Mutating a minibinder against an anti-sigma factor antagonist

The target is a bacterial anti-sigma factor antagonist.

Target sequence: MSNFSVHSRAAHSAHDVAVHVLDLEGELDAHTASDLEAAFEQCRAEDHHHIIVNGADLDYISSAGLGVFMAYVEDVREAGGDIKIANLKPKVYNVFDLLGFPMLFDIEDTEEEALARFEENAEDAPEPSDAPGENRIA

Starting binder sequence: PNEGLTPEERARYAKELKEILKAMLKEIREEIARQGARRKRDIRKITYRLMKKWYPLFQPYVDVL

Structure prediction before any mutation:
């Protein structure tokens, strides 16, 4: 049986930016993806548009789980927010990295770094056009 | 996770995934250049749209690796 849970909490920014953190625990797959979907829907209903997904206790992610991130990120960004990802275990990070997700999401080593990214004007930052994805083939 | 494949089958799936991802990334880079996109949000909209297009093609290979 897959075990998965999402725990919600508020986080504090140095510049009074309200951030909502989703602490993931266990295995995110086709059988548990709906729990993460429900958490993102709750964020939308409560107008939490600055979201950090904390993967410190996330042990596994399938393509179904990755798809949930894809399904919600544009709506959150259109509302003026973002979904940032923090604390991924190396094996889980490697799945994100393999698929090019760092081109689409801010993925940080720590929650504190992800919080700091909300204090940047990230939508105005240029992306290096010659860097994305070249290292993933190795 | 997906432990039911022989080593030969895993190598074949990994090679196919690599080729699919390489093609996807090439299309993303070309579309960014074609549109002249420079802002992170514009680049991410192009990336999102194309990754969503390619997702069904690479999805079967992710879960078996």
């Amino acid at each position: 049986m897959s075990n998965f849970s999402v725990h919600s909490r508020a986080a504090h920014s140095a510049h009074d930016v309200a951030v909502h953190v989703l602490d993931l625990e266990g295995e995110l797959d086709a059988h548990t993806a709906s729990d993460l979907e429900a958490a993102f829907e709750q964020c939308r209903a409560e107008d939490h548009h600055h979201i950090i997904v904390n993967g410190a206790d996330l042990d596994y992610i399938s393509s179904a789980g990755l798809g949930v991130f894809m399904a919600y990120v544009e709506d959150v960004r259109e509302a003026g927010g973002d979904i940032k990802i923090a604390n991924l275990k190396p094996k889980v990070y490697n799945v994100f990295d393999l698929l090019g997700f760092p081109m689409l999401f801010d993925i940080e080593d720590t929650e504190e770094e992800a919080l700091a990214r909300f204090e940047e004007n990230a939508e105005d930052a240029p992306e290096p056009s010659d860097a994305p994805g070249e290292n993933r083939i190795a | 996770p997906n432990e039911g494949l022989t080593p030969e089958e895993r190598a074949r799936y990994a090679k196919e995934l690599k080729e699919i991802l390489k093609a996807m990334l090439k299309e993303i880079r070309e579309e960014i250049a074609r549109q002249g996109a420079r802002r992170k949000r514009d680049i991410r909209k192009i990336t999102y749209r194309l990754m969503k297009k390619w997702y069904p093609l690479f999805q079967p290979y992710v879960d078996v690796l």

All structures and outcomes here are computed predictions, and none has been measured.

The starting binder is our first reference. Its V62 rests against target S63 and L99, its R39 and R41 graze target D124, and its N2 has no stable partner. Do N2L, R39T, R41N and V62N together improve, impair or maintain predicted binding? They likely impair it, so the reference stays. Binder N62 hydrogen-bonds to target S63 but leaves L99, the binder shifts, and its Q59 and D63 lose contacts. Losing the nonpolar valine may be responsible, though the four mutations cannot be separated here.

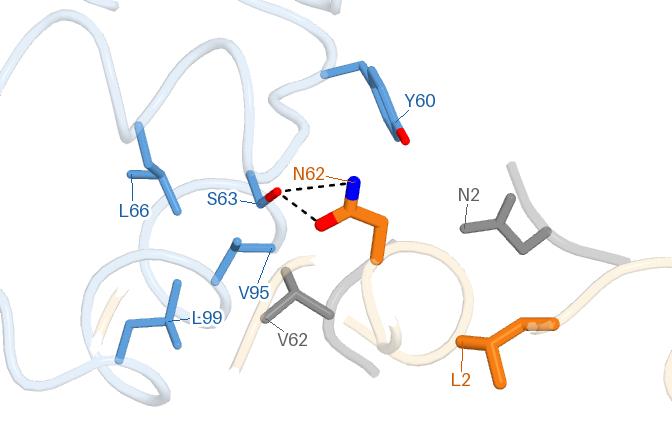
V62N and N2L with target Y60, S63, L66, V95 and L99, showing old side chains in gray, new ones in orange and target residues in blue. Here and below, any dashes link polar atoms that lie close in one sampled model; only those that persist from model to model count as bonds in the text.

Binder R44 forms a salt bridge with target D106, hydrogen-bonds to the backbone of L104 and F105, and lies against both and R77. Does R44A weaken or strengthen the modelled grip? It weakens it greatly and is dropped. The binder can no longer be placed reliably, plausibly because alanine has neither arginine's charge nor its reach.

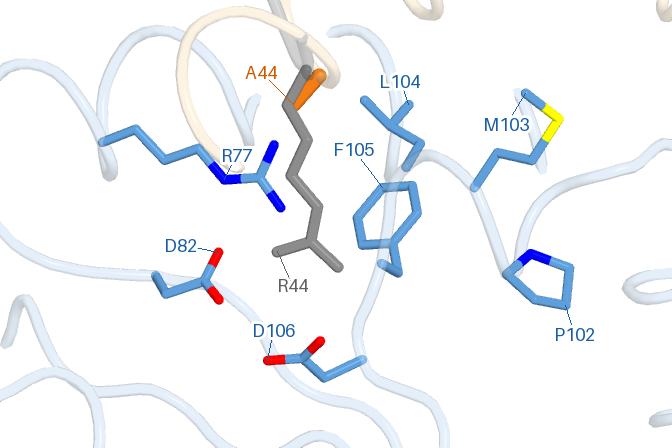
R44A with target R77, L104, F105 and D106.

On the binder's first helix, L21 sits against target L98 and L99. Would L21A be expected to raise or lower binding? Raise it, most likely, and this variant becomes the reference. Alanine only brushes those leucines, while binder M24 gains contact with L99, and binder Y55 and D63 each give up an interaction. Perhaps the smaller side chain lets the helix settle more comfortably.

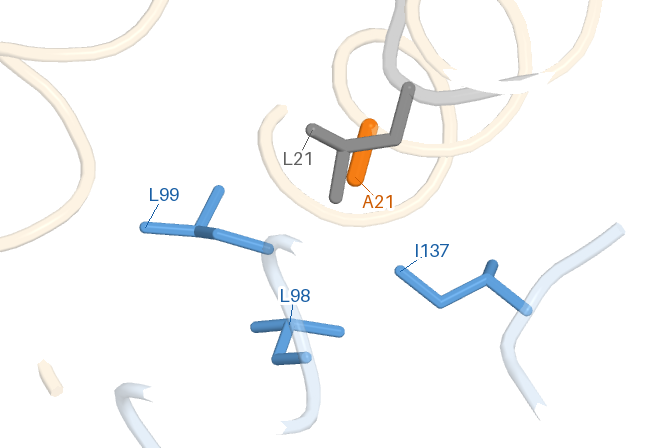
L21A with target L98 and L99.

On the second helix, binder Q59 leans on target S63. Is Q59A predicted to let the binder engage more strongly? Yes, and it is carried forward. Alanine hardly reaches S63, but binder V62 now meets target S62. Trimming the glutamine may let this end of the helix fit more closely.

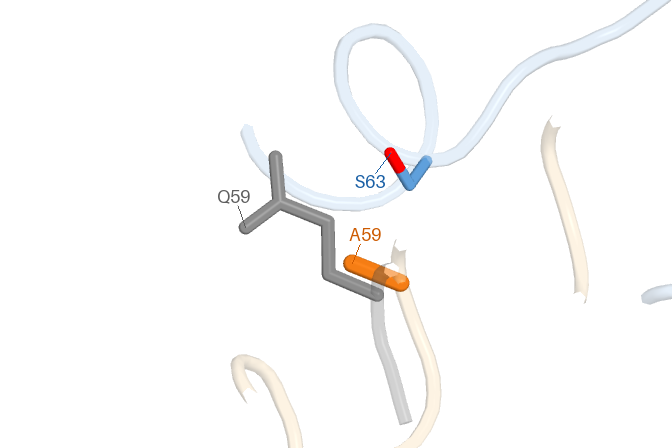
Q59A with target S63.

Binder V62 now nestles against target S62, S63 and L66. If the reference acquires V62S, which way does computed binding move? Downward, most likely, so valine stays. The new serine only skims target S63, although binder Y55 gains contact with target G67 and binder D63 makes a backbone hydrogen bond to target Y60. These apparently cannot replace valine's nonpolar packing.

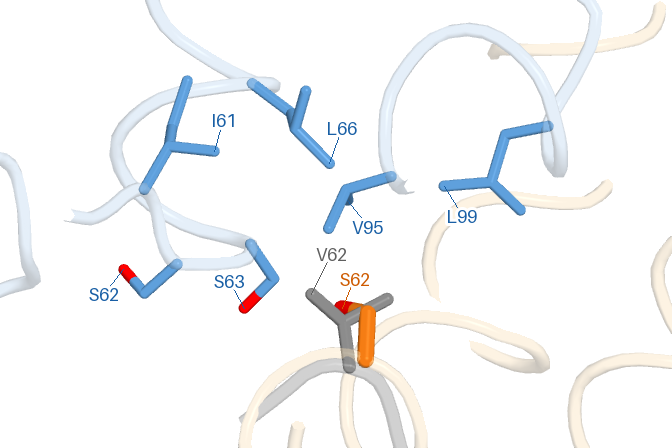
V62S with target S62, S63 and L66.

Binder Y55 touches target S63 and hydrogen-bonds to its backbone. Binder A59 grazes that serine, R41 grazes target I137, and binder A23 has no lasting contact. Does combining A23E, R41K, Y55F and A59Q improve predicted binding? No, it makes it worse, and the set is dropped. F55 spreads over target S63, L66, G67 and M70 without the hydrogen bond. Q59 bonds to S63, and binder V62 loses target S62. Undoing the favorable Q59A probably contributes, so we cannot simply blame the missing hydroxyl.

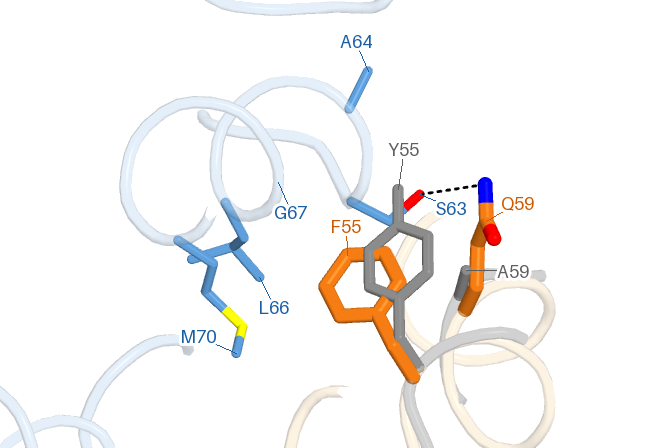
Y55F and A59Q with target S63, L66, G67 and M70.

Take binder R41 alone, with its faint touch on target I137. Does R41Y improve, impair or maintain modelled binding? It likely maintains it, and the reference is unchanged. Tyrosine lies on target P126, binder K45 forms a salt bridge with target E74, and binder M51 reaches target L104. Added contacts need not bring a predicted gain.

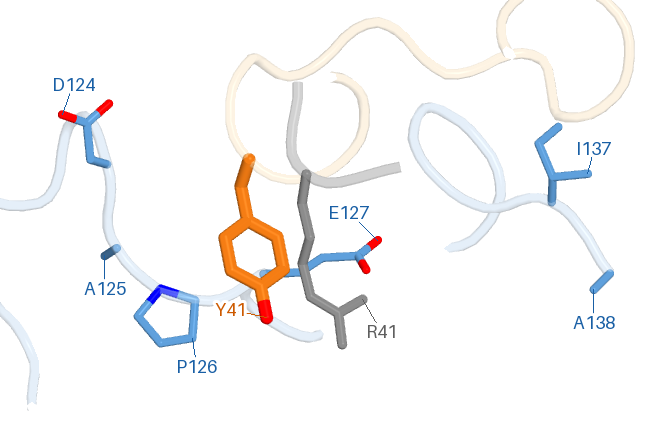
R41Y with target D124, P126 and I137.

Binder Y48, midway along the second helix, covers target M70, V73, E74 and L104. Is Y48F expected to weaken or strengthen the grip? Neither, as the modelled grip is essentially unchanged, and tyrosine stays. Phenylalanine keeps the same partners, suggesting that the hydroxyl adds little on this largely nonpolar patch.

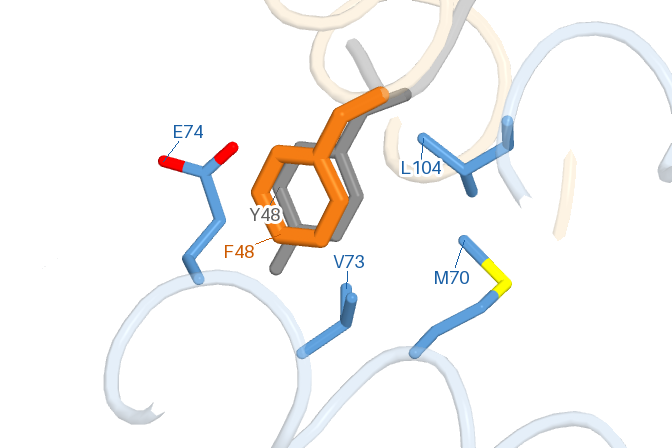
Y48F with target M70, V73, E74 and L104.

With Y48 on that patch, binder L25 touches target G100, Y55 bonds to target S63, and F58 rests on target L99. Would L25F, Y48F, Y55K and F58W together be expected to raise or lower binding? Lower it, most likely, and none is kept. F25 spans target L99, G100 and M103, and W58 spans S63, L66 and L99. However, F48 loses V73 and L104, and K55 merely brushes S63 and G67. Since Y48F alone is neutral, the lost hydrogen bond or crowding by the larger rings may be the cause.

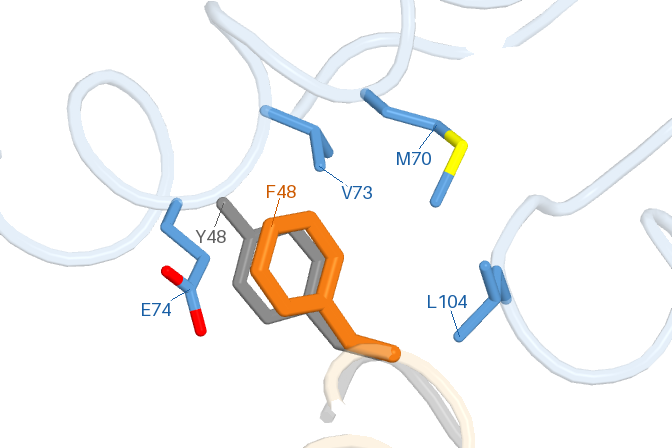
Y48F, one of this variant's mutations, with target M70, V73, E74 and L104.

Suppose binder Y48 gives up the ring it lays on target M70, V73, E74 and L104. Will Y48I make the modelled binder engage more strongly? No, it is predicted to engage about as strongly, and the reference holds. Isoleucine keeps all but V73, while other changes include a salt bridge from binder K52 to target E74. An aromatic ring seems dispensable here.

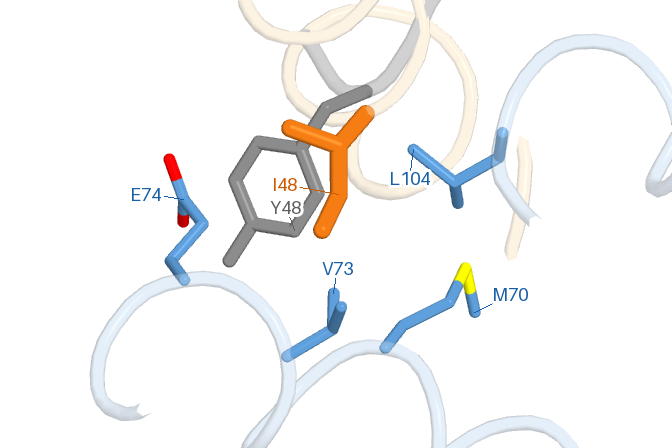
Y48I with target M70, V73, E74 and L104.

Binder R44 pairs with target D106 and bonds to the L104 backbone, but also sits near the positive target R77. With R44D, which way would predicted binding move? Sharply downward, most likely, so arginine stays. Aspartate does form a salt bridge with R77, but arginine's links to L104, F105 and D106 vanish, as does the bridge from binder K40 to D106. That network appears to be worth far more than relief from charge repulsion.

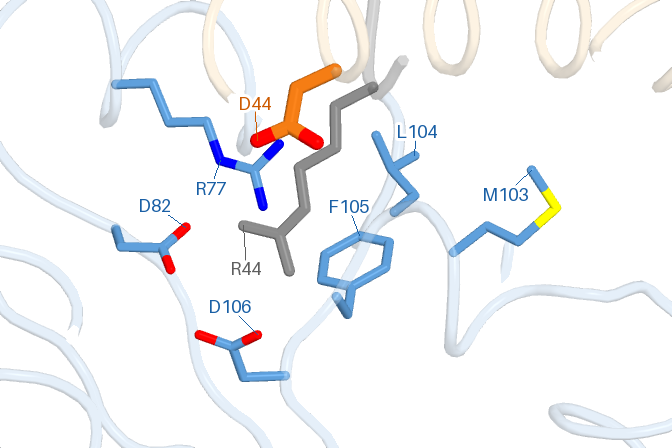
R44D with target R77, L104, F105 and D106.

Binder R29 and V64 have no regular partners, while Y48 occupies the patch around target M70 and binder F58 touches target L99. Is combining R29F, Y48L, F58Y and V64L predicted to improve binding? Yes, and all four enter the reference. F29 reaches target M103, which binder T47 releases. L48 and Y58 keep their predecessors' partners, and L64 remains free. Binder P1, A21 and M51 also settle against target Y60, L99 and L104, respectively. Phenylalanine against methionine is a plausible nonpolar gain, but no mutation can be credited alone.

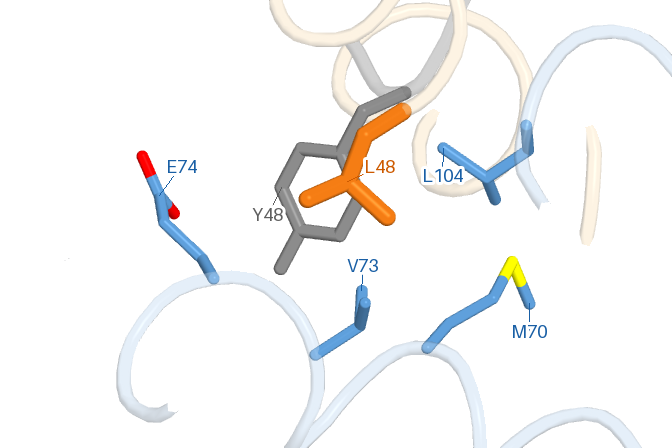
Y48L with target M70, V73, E74 and L104.

Binder F29 now lies against target M103. Does enlarging it with F29W improve, impair or maintain computed binding? It likely maintains it, and phenylalanine is retained. Tryptophan keeps M103 and adds target A131, so the smaller ring may already supply what is useful.

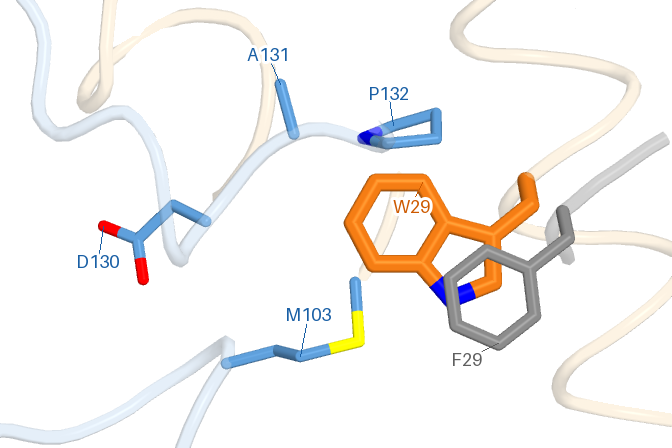
F29W with target M103 and A131.

Binder P1 touches target Y60, R44 holds the target stretch from M103 to D106, L48 covers the M70 patch, and D63 hydrogen-bonds to target S63. Do P1A, R44P, L48V and D63S together weaken or strengthen the computed grip? They weaken it severely and are discarded. No dependable arrangement of the complex emerges. R44P is a natural suspect, since proline disrupts helices and the other replacements of R44 fare badly, but the remaining mutations may contribute.

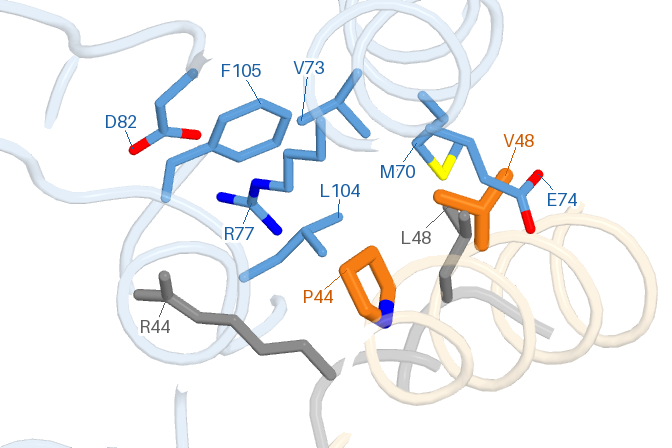
R44P and L48V with target M70, V73, E74, R77, L104 and F105.

Binder Y55 touches target M70 and S63, hydrogen-bonding to the serine's backbone and side chain. Would Y55Q be predicted to raise or lower binding? Neither, most likely, and tyrosine remains. Glutamine loses the ring's contacts but preserves the backbone hydrogen bond, which may be the part that matters.

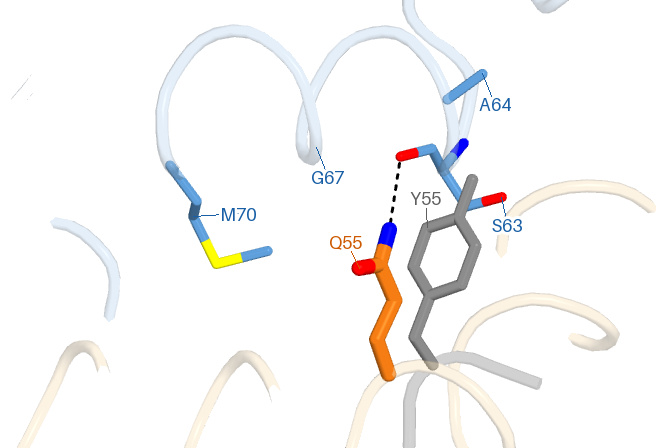
Y55Q with target S63, G67 and M70.

On the first helix, binder I28 only just reaches target M103. Will I28T let the binder engage more strongly in the predicted complex? No, the expected strength is about the same, and the mutation is not adopted. Threonine makes a similarly faint contact, suggesting that little depends on this side chain.

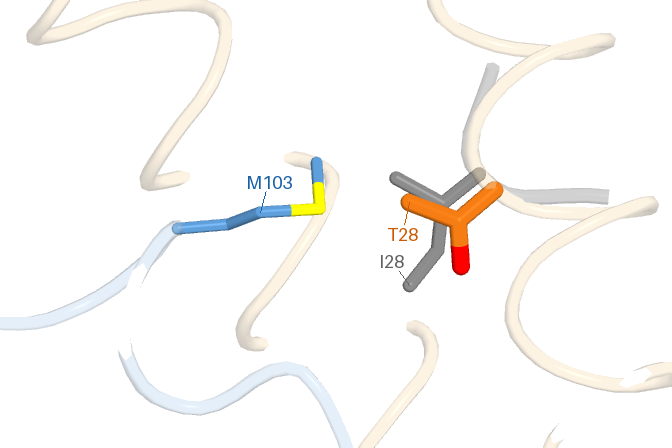
I28T with target M103.

The best design overall carries L21A, R29F, Y48L, F58Y, Q59A and V64L. It is predicted to bind far better than the start, with a confidently modelled interface.

Its sequence is: PNEGLTPEERARYAKELKEIAKAMLKEIFEEIARQGARRKRDIRKITLRLMKKWYPLYAPYVDLL

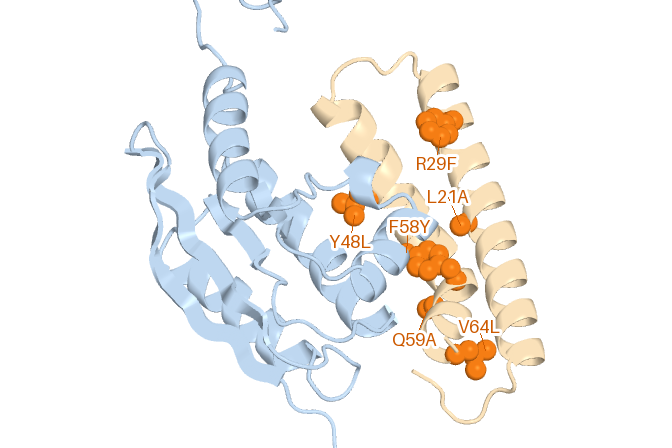
The whole final complex, with the target in pale blue, the binder in pale orange and side chains that differ from the start as orange spheres.

What, then, does this target want from a binder? Above all, the predictions favor arginine at binder position 44, bonding to the target backbone around L104 and joining binder K40 in pairing with target D106. They favor a nonpolar side chain at binder position 48, aromatic or not, against target M70, V73 and L104, and valine at binder position 62 against target S62, S63 and L66. At binder position 55, tyrosine or glutamine can supply the hydrogen bond to the target S63 backbone.

Alanine is preferred to the larger starting residues at binder positions 21 and 59. Rings at 29 and 58, facing target M103 and L99, belong to the best design, though their separate worth is unknown. The predictions argue against replacing binder R44, even with an acid that pairs with target R77, against making binder position 62 polar, and against assuming that more contact means a tighter hold.